Redesigning a minibinder against a DUF1579 protein

The target is a DUF1579 domain-containing protein from Myxococcia.

Target sequence: MCLTLSGTLNWNDGQQRTFDQIIFSAQGQPVRTRASLMDCYPEEIVDRISFDYKWEENGPTYTVQLRRNGGEFSGSSHTSAGPTNEDIRCRLYRRTDQEILLLGRWIDGKDHFEWRAIIAID

Starting minibinder: MTEAEARERLRELVRRYLEEVGKAEATSEDLFRAIAYYGLDEPNEVFNALEDLVWDYVDSGEPFPLRPQ

Folding the sequences together gives this model.
């Protein structure tokens, strides 16, 4: 049984999207409870982040997969058609006992964005 | 918001964070933590300007000035 988390995704060009499933992994395993995520210093123990979102309602689902690389997370996205070749990076912060912030940069070819995700921990 | 206004606001948030943690100077990580913990109360446009400034300091490696120049 997976932990169900929702949140918002904002880019600094004004675009906003929502997602209703994000997976945090620690020690290579998906975290299954809010307690095992939030009571264990998520900034330190999380080693992978994965979430899906849609850019267009009738378009493909994008799956973002990020892995810890030193003090930040980095990775890319893909759809059923294959990898997107985006360069996506972030840092993870426990903003409150009930909120995680992802804060980073998102590069799509020549386009460079700053982005954030705010995840409510029910 | 103007760049000068954004710089002053960033200094305010960083000073607040440093006081809370008992530090006199900010590292790059302290800049991120200041906007992460205190910047989300701002409108999106303001937060974007603050984040952009933080990245500028991080990318340049310049020390963060706690006083206006």
């Amino acid at each position: 049984m997976c932990l169900t988390l929702s949140g918002t995704l904002n880019w600094n060009d004004g675009q906003q999207r929502t997602f209703d499933q994000i997976i945090f992994s620690a020690q290579g395993q998906p975290v299954r409870t809010r307690a095992s995520l939030m009571d264990c210093y998520p900034e330190e123990i999380v080693d992978r982040i994965s979430f899906d979102y849609k850019w267009e309602e009738n378009g493909p689902t994008y799956t973002v997969q990020l892995r810890r690389n030193g003090g930040e997370f980095s990775g890319s996205s893909h759809t059923s058609a294959g990898p997107t070749n985006e360069d996506i990076r972030c840092r993870l912060y426990r903003r409150t006992d009930q909120e995680i912030l992802l804060l980073g940069r998102w590069i799509d070819g020549k386009d460079h964005f700053e982005w954030r995700a705010i995840i409510a921990i029910d | 918001m103007t760049e000068a206004e954004a710089r002053e606001r960033l200094r305010e948030l960083v000073r607040r964070y440093l006081e809370e943690v008992g530090k006199a100077e900010a590292t790059s990580e302290d800049l991120f933590r200041a906007i992460a913990y205190y910047g989300l109360d701002e409108p999106n446009e303001v937060f974007n300007a603050l984040e952009d400034l933080v990245w500028d300091y991080v990318d340049s490696g310049e020390p963060f000035p706690l006083r206006p120049q």

Every structure and binding effect described here is inferred by computation, and none is measured.

The first design carries Y37H, which is predicted to disfavour interaction with the target. Tyr37, on the binder's second helix, rests against the target's Arg95, whereas histidine finds no lasting contact. The smaller ring probably offers too little surface to the arginine. The starting design remains the parent sequence.

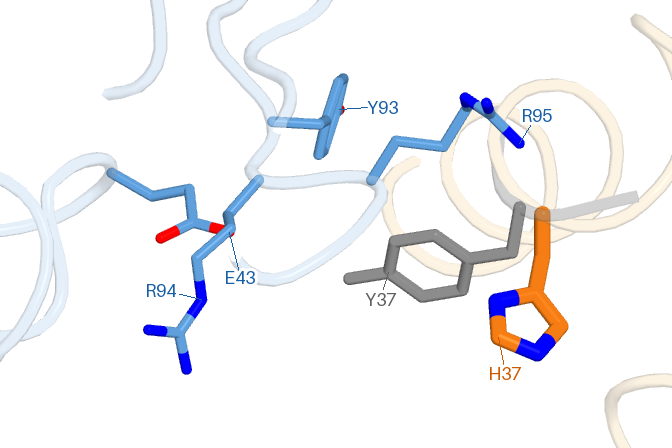
Y37H near the target's Glu43, Tyr93 and Arg95, with the old side chain in gray, the new one in orange and target residues in blue. In every panel, a dashed line is a polar contact in that particular model; the text goes by what most predictions agree on, which may be fewer bonds.

With L40W+D52Y, the complex is expected to form far less readily. Leu40, in a binder loop, lies against the target's Arg95, Leu101 and Ile118, but tryptophan keeps only Arg95. On the third helix, Tyr52 still touches the target's Glu114 but loses the backbone hydrogen bond that Asp52 makes with it. Either bulky ring could be responsible, and neither is kept.

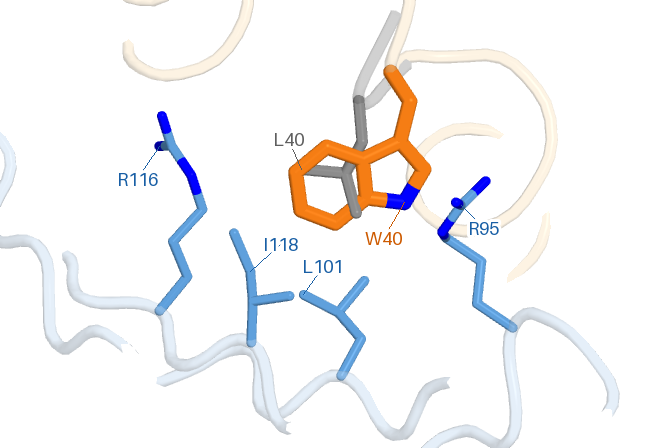
L40W beside the target's Arg95, Leu101, Arg116 and Ile118.

For binding to the target, N48H is predicted to be detrimental. Asn48, on the binder's third helix, touches the target's Asn12 and hydrogen bonds to Arg116. Histidine lies against both and reaches Trp11 as well, but the hydrogen bond disappears. Its modest extra surface apparently does not repay that loss.

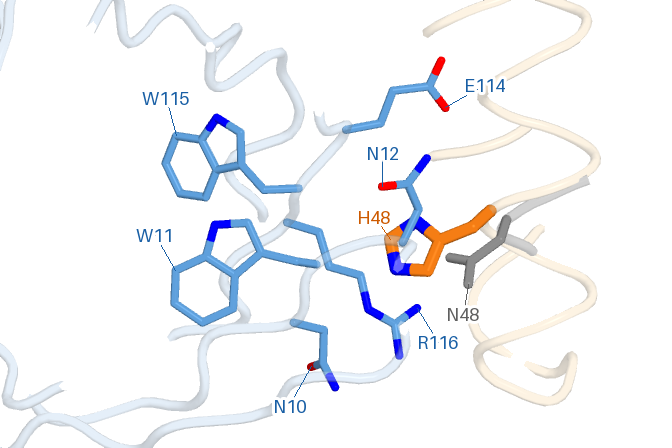
N48H among the target's Trp11, Asn12 and Arg116.

L40E+E51S should leave the binder, by prediction, about as potent as the parent sequence. Glu40 keeps the target's Arg95 but gives up the hydrophobic Leu101 and Ile118. On the third helix, Ser51 lets go of the target's Leu103, but replaces Glu51's like-charge encounter with the target's Glu114 by a hydrogen bond. Gains and losses may cancel, and the pair is not carried forward.

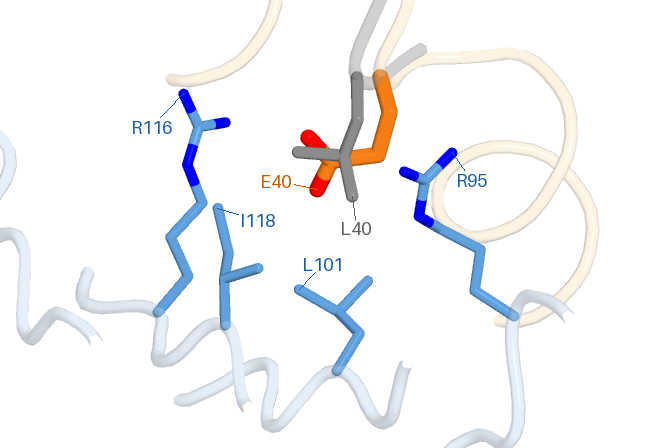
L40E beside the target's Arg95, Leu101, Arg116 and Ile118.

Under E51M, the modelled interaction is essentially unaffected. Methionine keeps the contact with the target's Leu103 and removes the negative charge next to Glu114. Meanwhile the binder's Ile35 slips off Leu103 and its Leu40 off Ile118, which may offset any relief from repulsion. Glu51 stays.

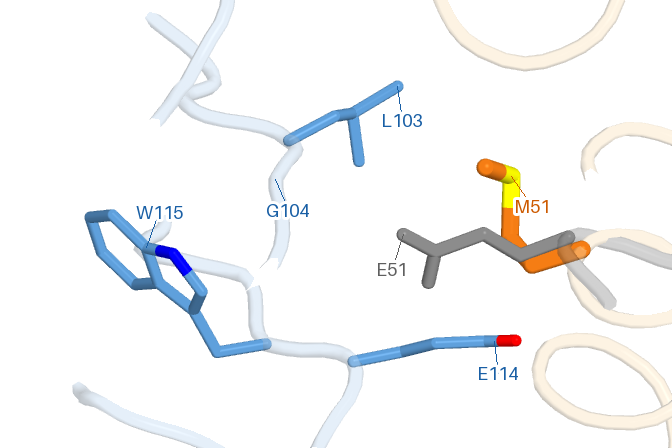
E51M with the target's Leu103, Gly104 and Glu114.

With E29S, the complex is predicted to form much less readily. Glu29, on the binder's second helix, makes a salt bridge with the target's Arg91 and both hydrogen bonds to and rests on Tyr93. The serine design cannot be placed reliably on the target, so its contacts are unknown. A short, neutral side chain may be a poor substitute for a carboxylate here.

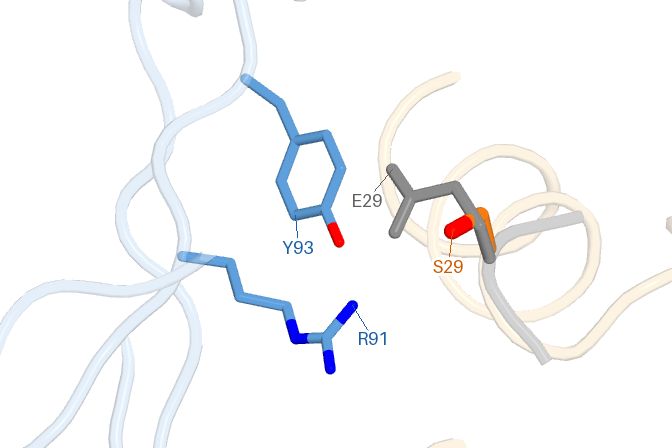
E29S beside the target's Arg91 and Tyr93.

F47V+N48S is computed to be strongly detrimental to binding. Phe47, on the binder's third helix, spans the target's Leu103 and Arg116, while valine reaches only the arginine. Ser48 preserves both the Asn12 contact and the hydrogen bond to Arg116. The binder's Ile35 also leaves Leu103, so uncovering that leucine is a plausible cost despite new polar contacts nearby, although the two replacements cannot be separated.

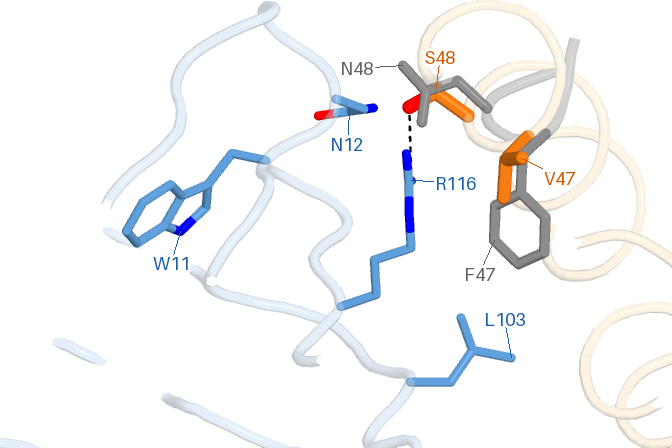
F47V+N48S with the target's Trp11, Asn12, Leu103 and Arg116.

R33D is expected to make the binder less potent than the parent sequence. Arg33, on the second helix, lies against the target's Tyr93. Aspartate hydrogen bonds to that tyrosine instead, but the binder's Glu29 loses its own hydrogen bond to it and Phe32 loses contact with the ring. The new bond seems to come at the expense of a better arrangement.

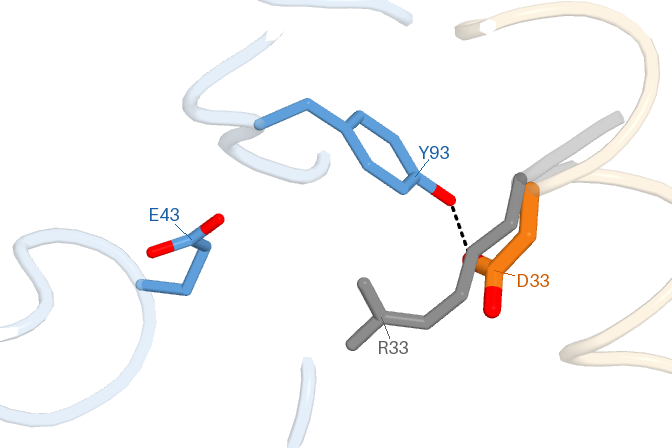
R33D near the target's Glu43 and Tyr93.

Under N48F, interaction with the target is predicted to be favoured. The binder gives up Asn48's hydrogen bond to Arg116, but phenylalanine settles against the target's Asn10, Trp11, Asn12, Glu114, Trp115 and Arg116. Histidine loses the same bond and covers less of this patch, which suggests that a larger, nonpolar ring is what makes the trade worthwhile. This design becomes the parent sequence.

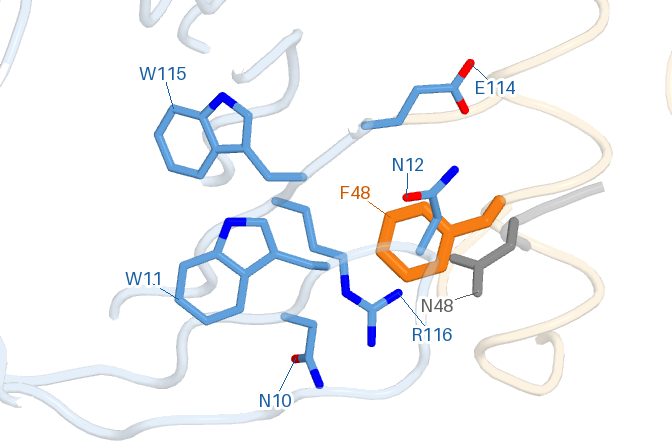
N48F among the target's Asn10, Trp11, Asn12, Glu114, Trp115 and Arg116.

With I35V+F48A, the modelled complex forms far less readily. Ile35, on the binder's second helix, touches the target's Leu103, which the shorter valine no longer holds. Alanine abandons the broad patch under Phe48 and only grazes the target's Asn12. Both replacements remove nonpolar surface, and new salt bridges from the binder's Asp52 and Asp56 to Arg105 do not compensate.

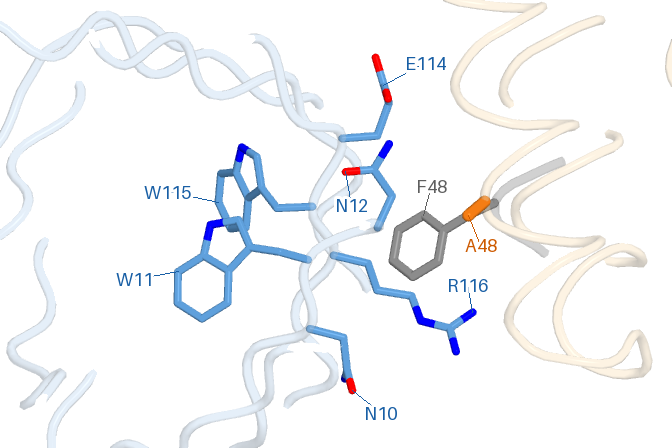
F48A with the target's Asn10, Trp11, Asn12, Glu114, Trp115 and Arg116.

For predicted binding, L40F+E51N is roughly neutral. Phe40 touches only the target's Arg95, giving up Leu101, Arg116 and Ile118. Asn51 leaves the target's Leu103 but retains a hydrogen bond to the Gly104 backbone, and it hydrogen bonds to Glu114 where glutamate brings a like charge. The two effects may balance, and the parent sequence stands.

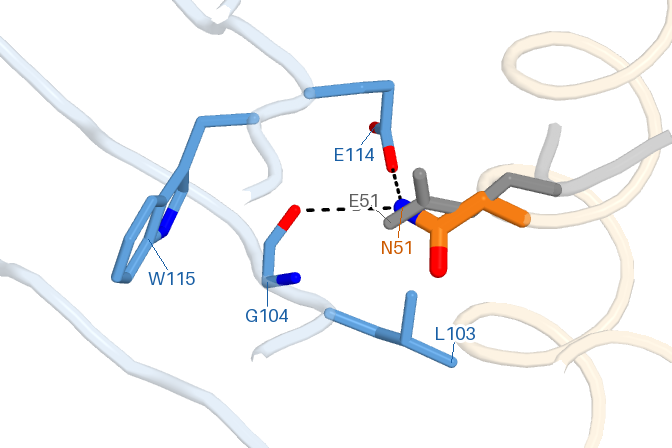
E51N with the target's Leu103, Gly104 and Glu114.

E29I+F47Q is expected to leave the binder far less potent, and no dependable bound arrangement emerges. Isoleucine cannot reproduce Glu29's polar bonds to the target's Arg91 and Tyr93, while glutamine removes the ring that lies against the target's Arg116. The result echoes E29S, but either replacement could contribute.

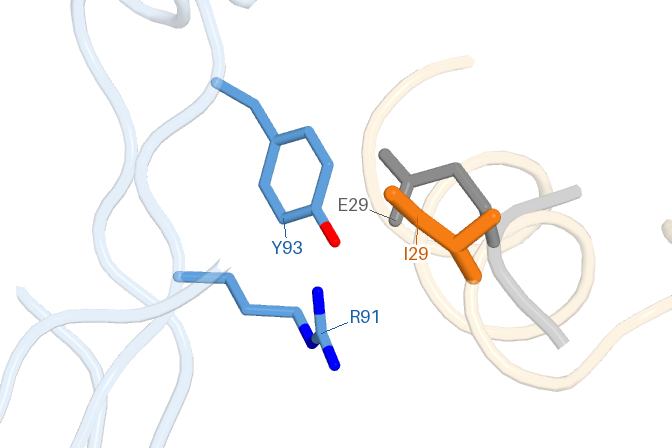
E29I beside the target's Arg91 and Tyr93.

Under F32W, the computed interaction is about the same. Phe32, on the binder's second helix, sits against the target's Arg91, Tyr93 and Leu103, and tryptophan touches the same residues. The site appears to accept a larger aromatic ring without rewarding it, so phenylalanine stays.

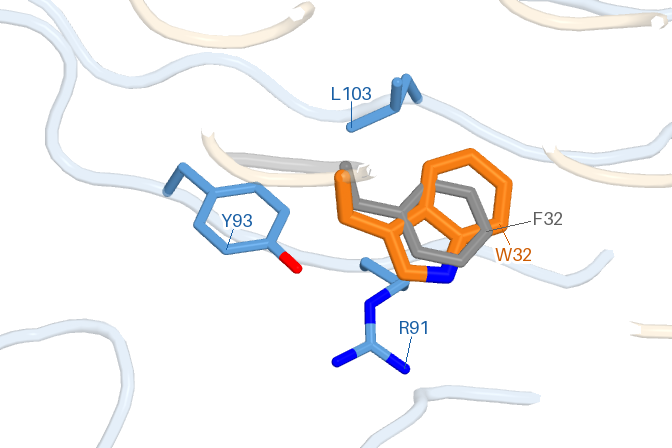
F32W against the target's Arg91, Tyr93 and Leu103.

With A36Y+F47Q, the complex is predicted to form much less readily, and the binder's position on the target is uncertain. Ala36, on the second helix, lies against the target's Tyr93, where a tyrosine may not fit. Glutamine again removes Phe47's ring from the target's Arg116. Since F47Q never appears alone, its share of the loss is unknown.

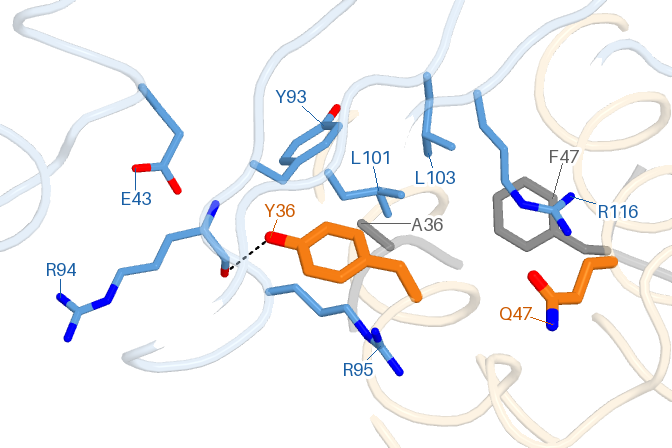
A36Y+F47Q with the target's Tyr93, Arg95, Leu101, Leu103 and Arg116.

R33Y is predicted to be very detrimental to binding. The binder's Arg33 rests on the target's Tyr93, but the tyrosine design yields no trustworthy complex from which to read new contacts. Together with R33D, this suggests that the position benefits from arginine's long, flexible chain, its positive charge, or both.

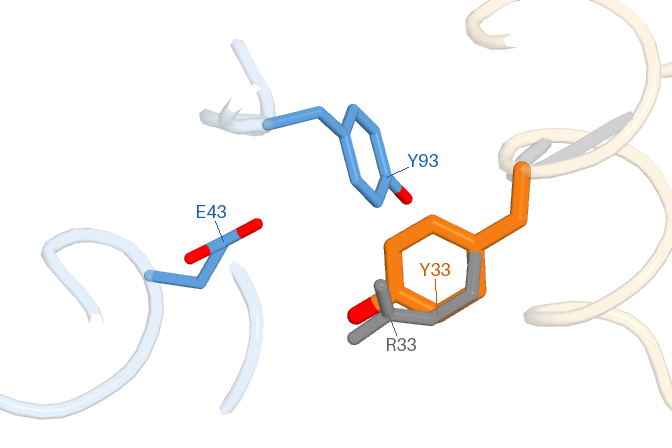
R33Y, laid onto the parent sequence's pose, near the target's Glu43 and Tyr93.

L40M is expected to make the binder more potent than the parent sequence. Methionine touches the same target residues as leucine: Arg95, Leu101, Arg116 and Ile118. Those contacts alone do not explain the gain, though an unbranched chain may fit more comfortably. Elsewhere, the binder's Arg33 and Asp52 gain salt bridges to Glu43 and Arg105 respectively, and its Phe47 returns to Leu103. This design, with N48F and L40M, is now the parent sequence.

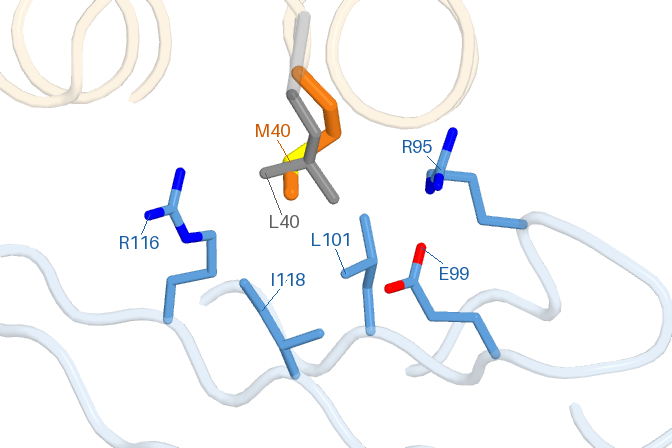
L40M among the target's Arg95, Leu101, Arg116 and Ile118.

Under M40R, the predicted interaction is largely unaffected. Arginine's long chain retains methionine's contacts with the target's Arg95, Leu101 and Ile118, and it adds a salt bridge to Glu99 and a backbone hydrogen bond with Arg116. It also brings positive charge close to the target's Arg95 and Arg116, which may cancel the benefit. Met40 is kept.

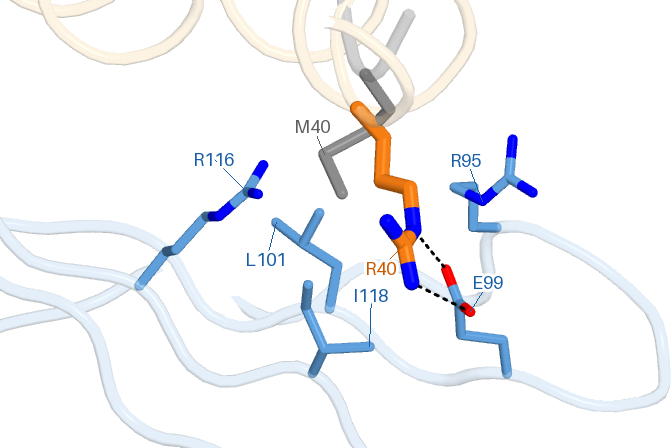
M40R with the target's Arg95, Glu99, Leu101, Arg116 and Ile118.

With F32R+D59Q, the complex is computed to form far less readily. Arg32 loses phenylalanine's contacts with the target's Tyr93 and Leu103 and puts a like charge beside Arg91. On the binder's third helix, Asp59 forms salt bridges with the target's Arg89 and Arg105, whereas glutamine holds on to nothing consistently. Both replacements seem ill suited to this arginine-rich surface.

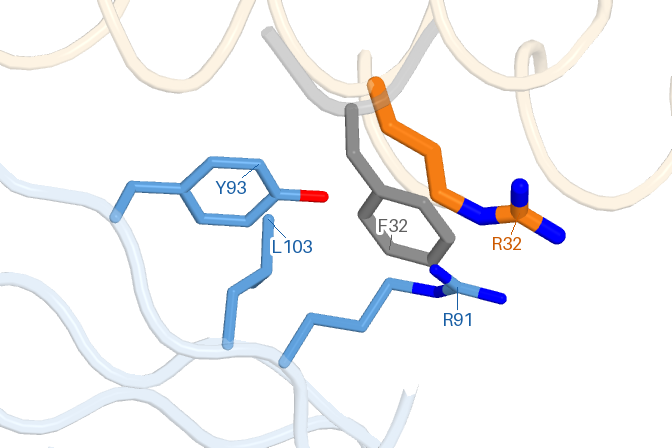
F32R beside the target's Arg91, Tyr93 and Leu103.

For binding to the target, E29D+D52K is predicted to be beneficial. Asp29 keeps the hydrogen bond and contact with the target's Tyr93 but loses the salt bridge to Arg91, which now hydrogen bonds to the binder's Ser28. That salt bridge is evidently dispensable in this design. Lys52 removes a like charge from beside the target's Glu114, yet trades a salt bridge with Arg105 for a like-charge encounter. The binder's Trp55 also reaches Glu72. The contacts offer no clear explanation, and neither replacement can be credited alone. Both are kept.

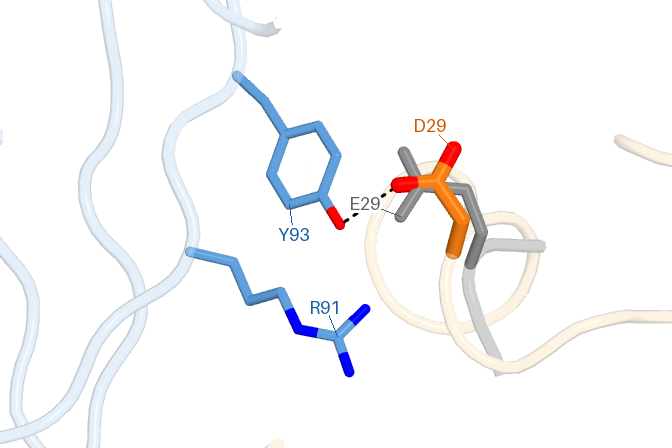
E29D beside the target's Arg91 and Tyr93.

The best design overall carries E29D+L40M+N48F+D52K. It has a confidently modelled interface and is predicted to bind far better than the starting minibinder.

Final sequence: MTEAEARERLRELVRRYLEEVGKAEATSDDLFRAIAYYGMDEPNEVFFALEKLVWDYVDSGEPFPLRPQ

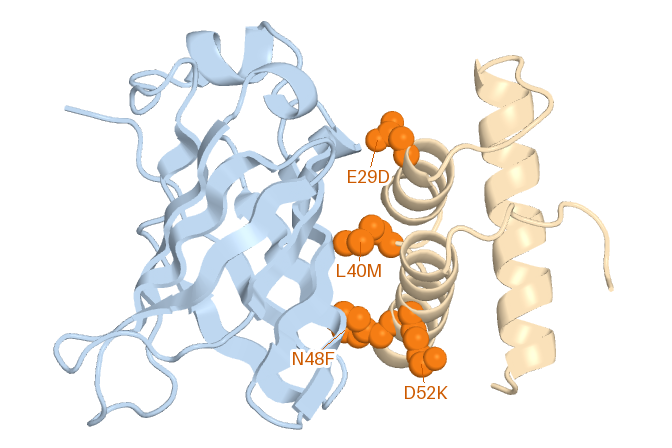
The whole final complex, with the target in pale blue, the binder in pale orange and the side chains that differ from the start as orange spheres.

On this target, the predictions favour a binder that lays nonpolar side chains across the strands bearing Tyr93, Leu103 and Arg116, with polar partners for the surrounding charges. Binder position 48 does best with phenylalanine, spread over the target's Asn10 to Asn12 and Glu114 to Arg116. Position 32 accepts phenylalanine or tryptophan. Position 40 favours a long, flexible chain that reaches the target's Leu101 and Ile118, either methionine or arginine, while aromatic rings there miss both residues. The binder's Ile35 and Phe47 cover Leu103 and look worth keeping, though they are only changed in pairs with other positions. Its Trp55, never replaced, lies across the target's Arg89, Gly104 and Arg105.

Around the target's Tyr93, the predictions favour an acidic residue at binder position 29, arginine at 33 and tyrosine at 37, where it meets Arg95. The binder's Asp56 and Asp59 supply negative charge for the target's Arg105, and Asp59 also pairs with Arg89. Position 51 appears tolerant, and lysine at 52 is supported only alongside Asp29.

The predictions argue against serine at binder position 29, aspartate or tyrosine at 33, and histidine at 37 or 48. Less certainly, because the evidence comes from paired replacements, they also discourage bulk at 36, shrinking the nonpolar residues at 35, 47 and 48, adding positive charge at 32 and removing the negative charge at 59.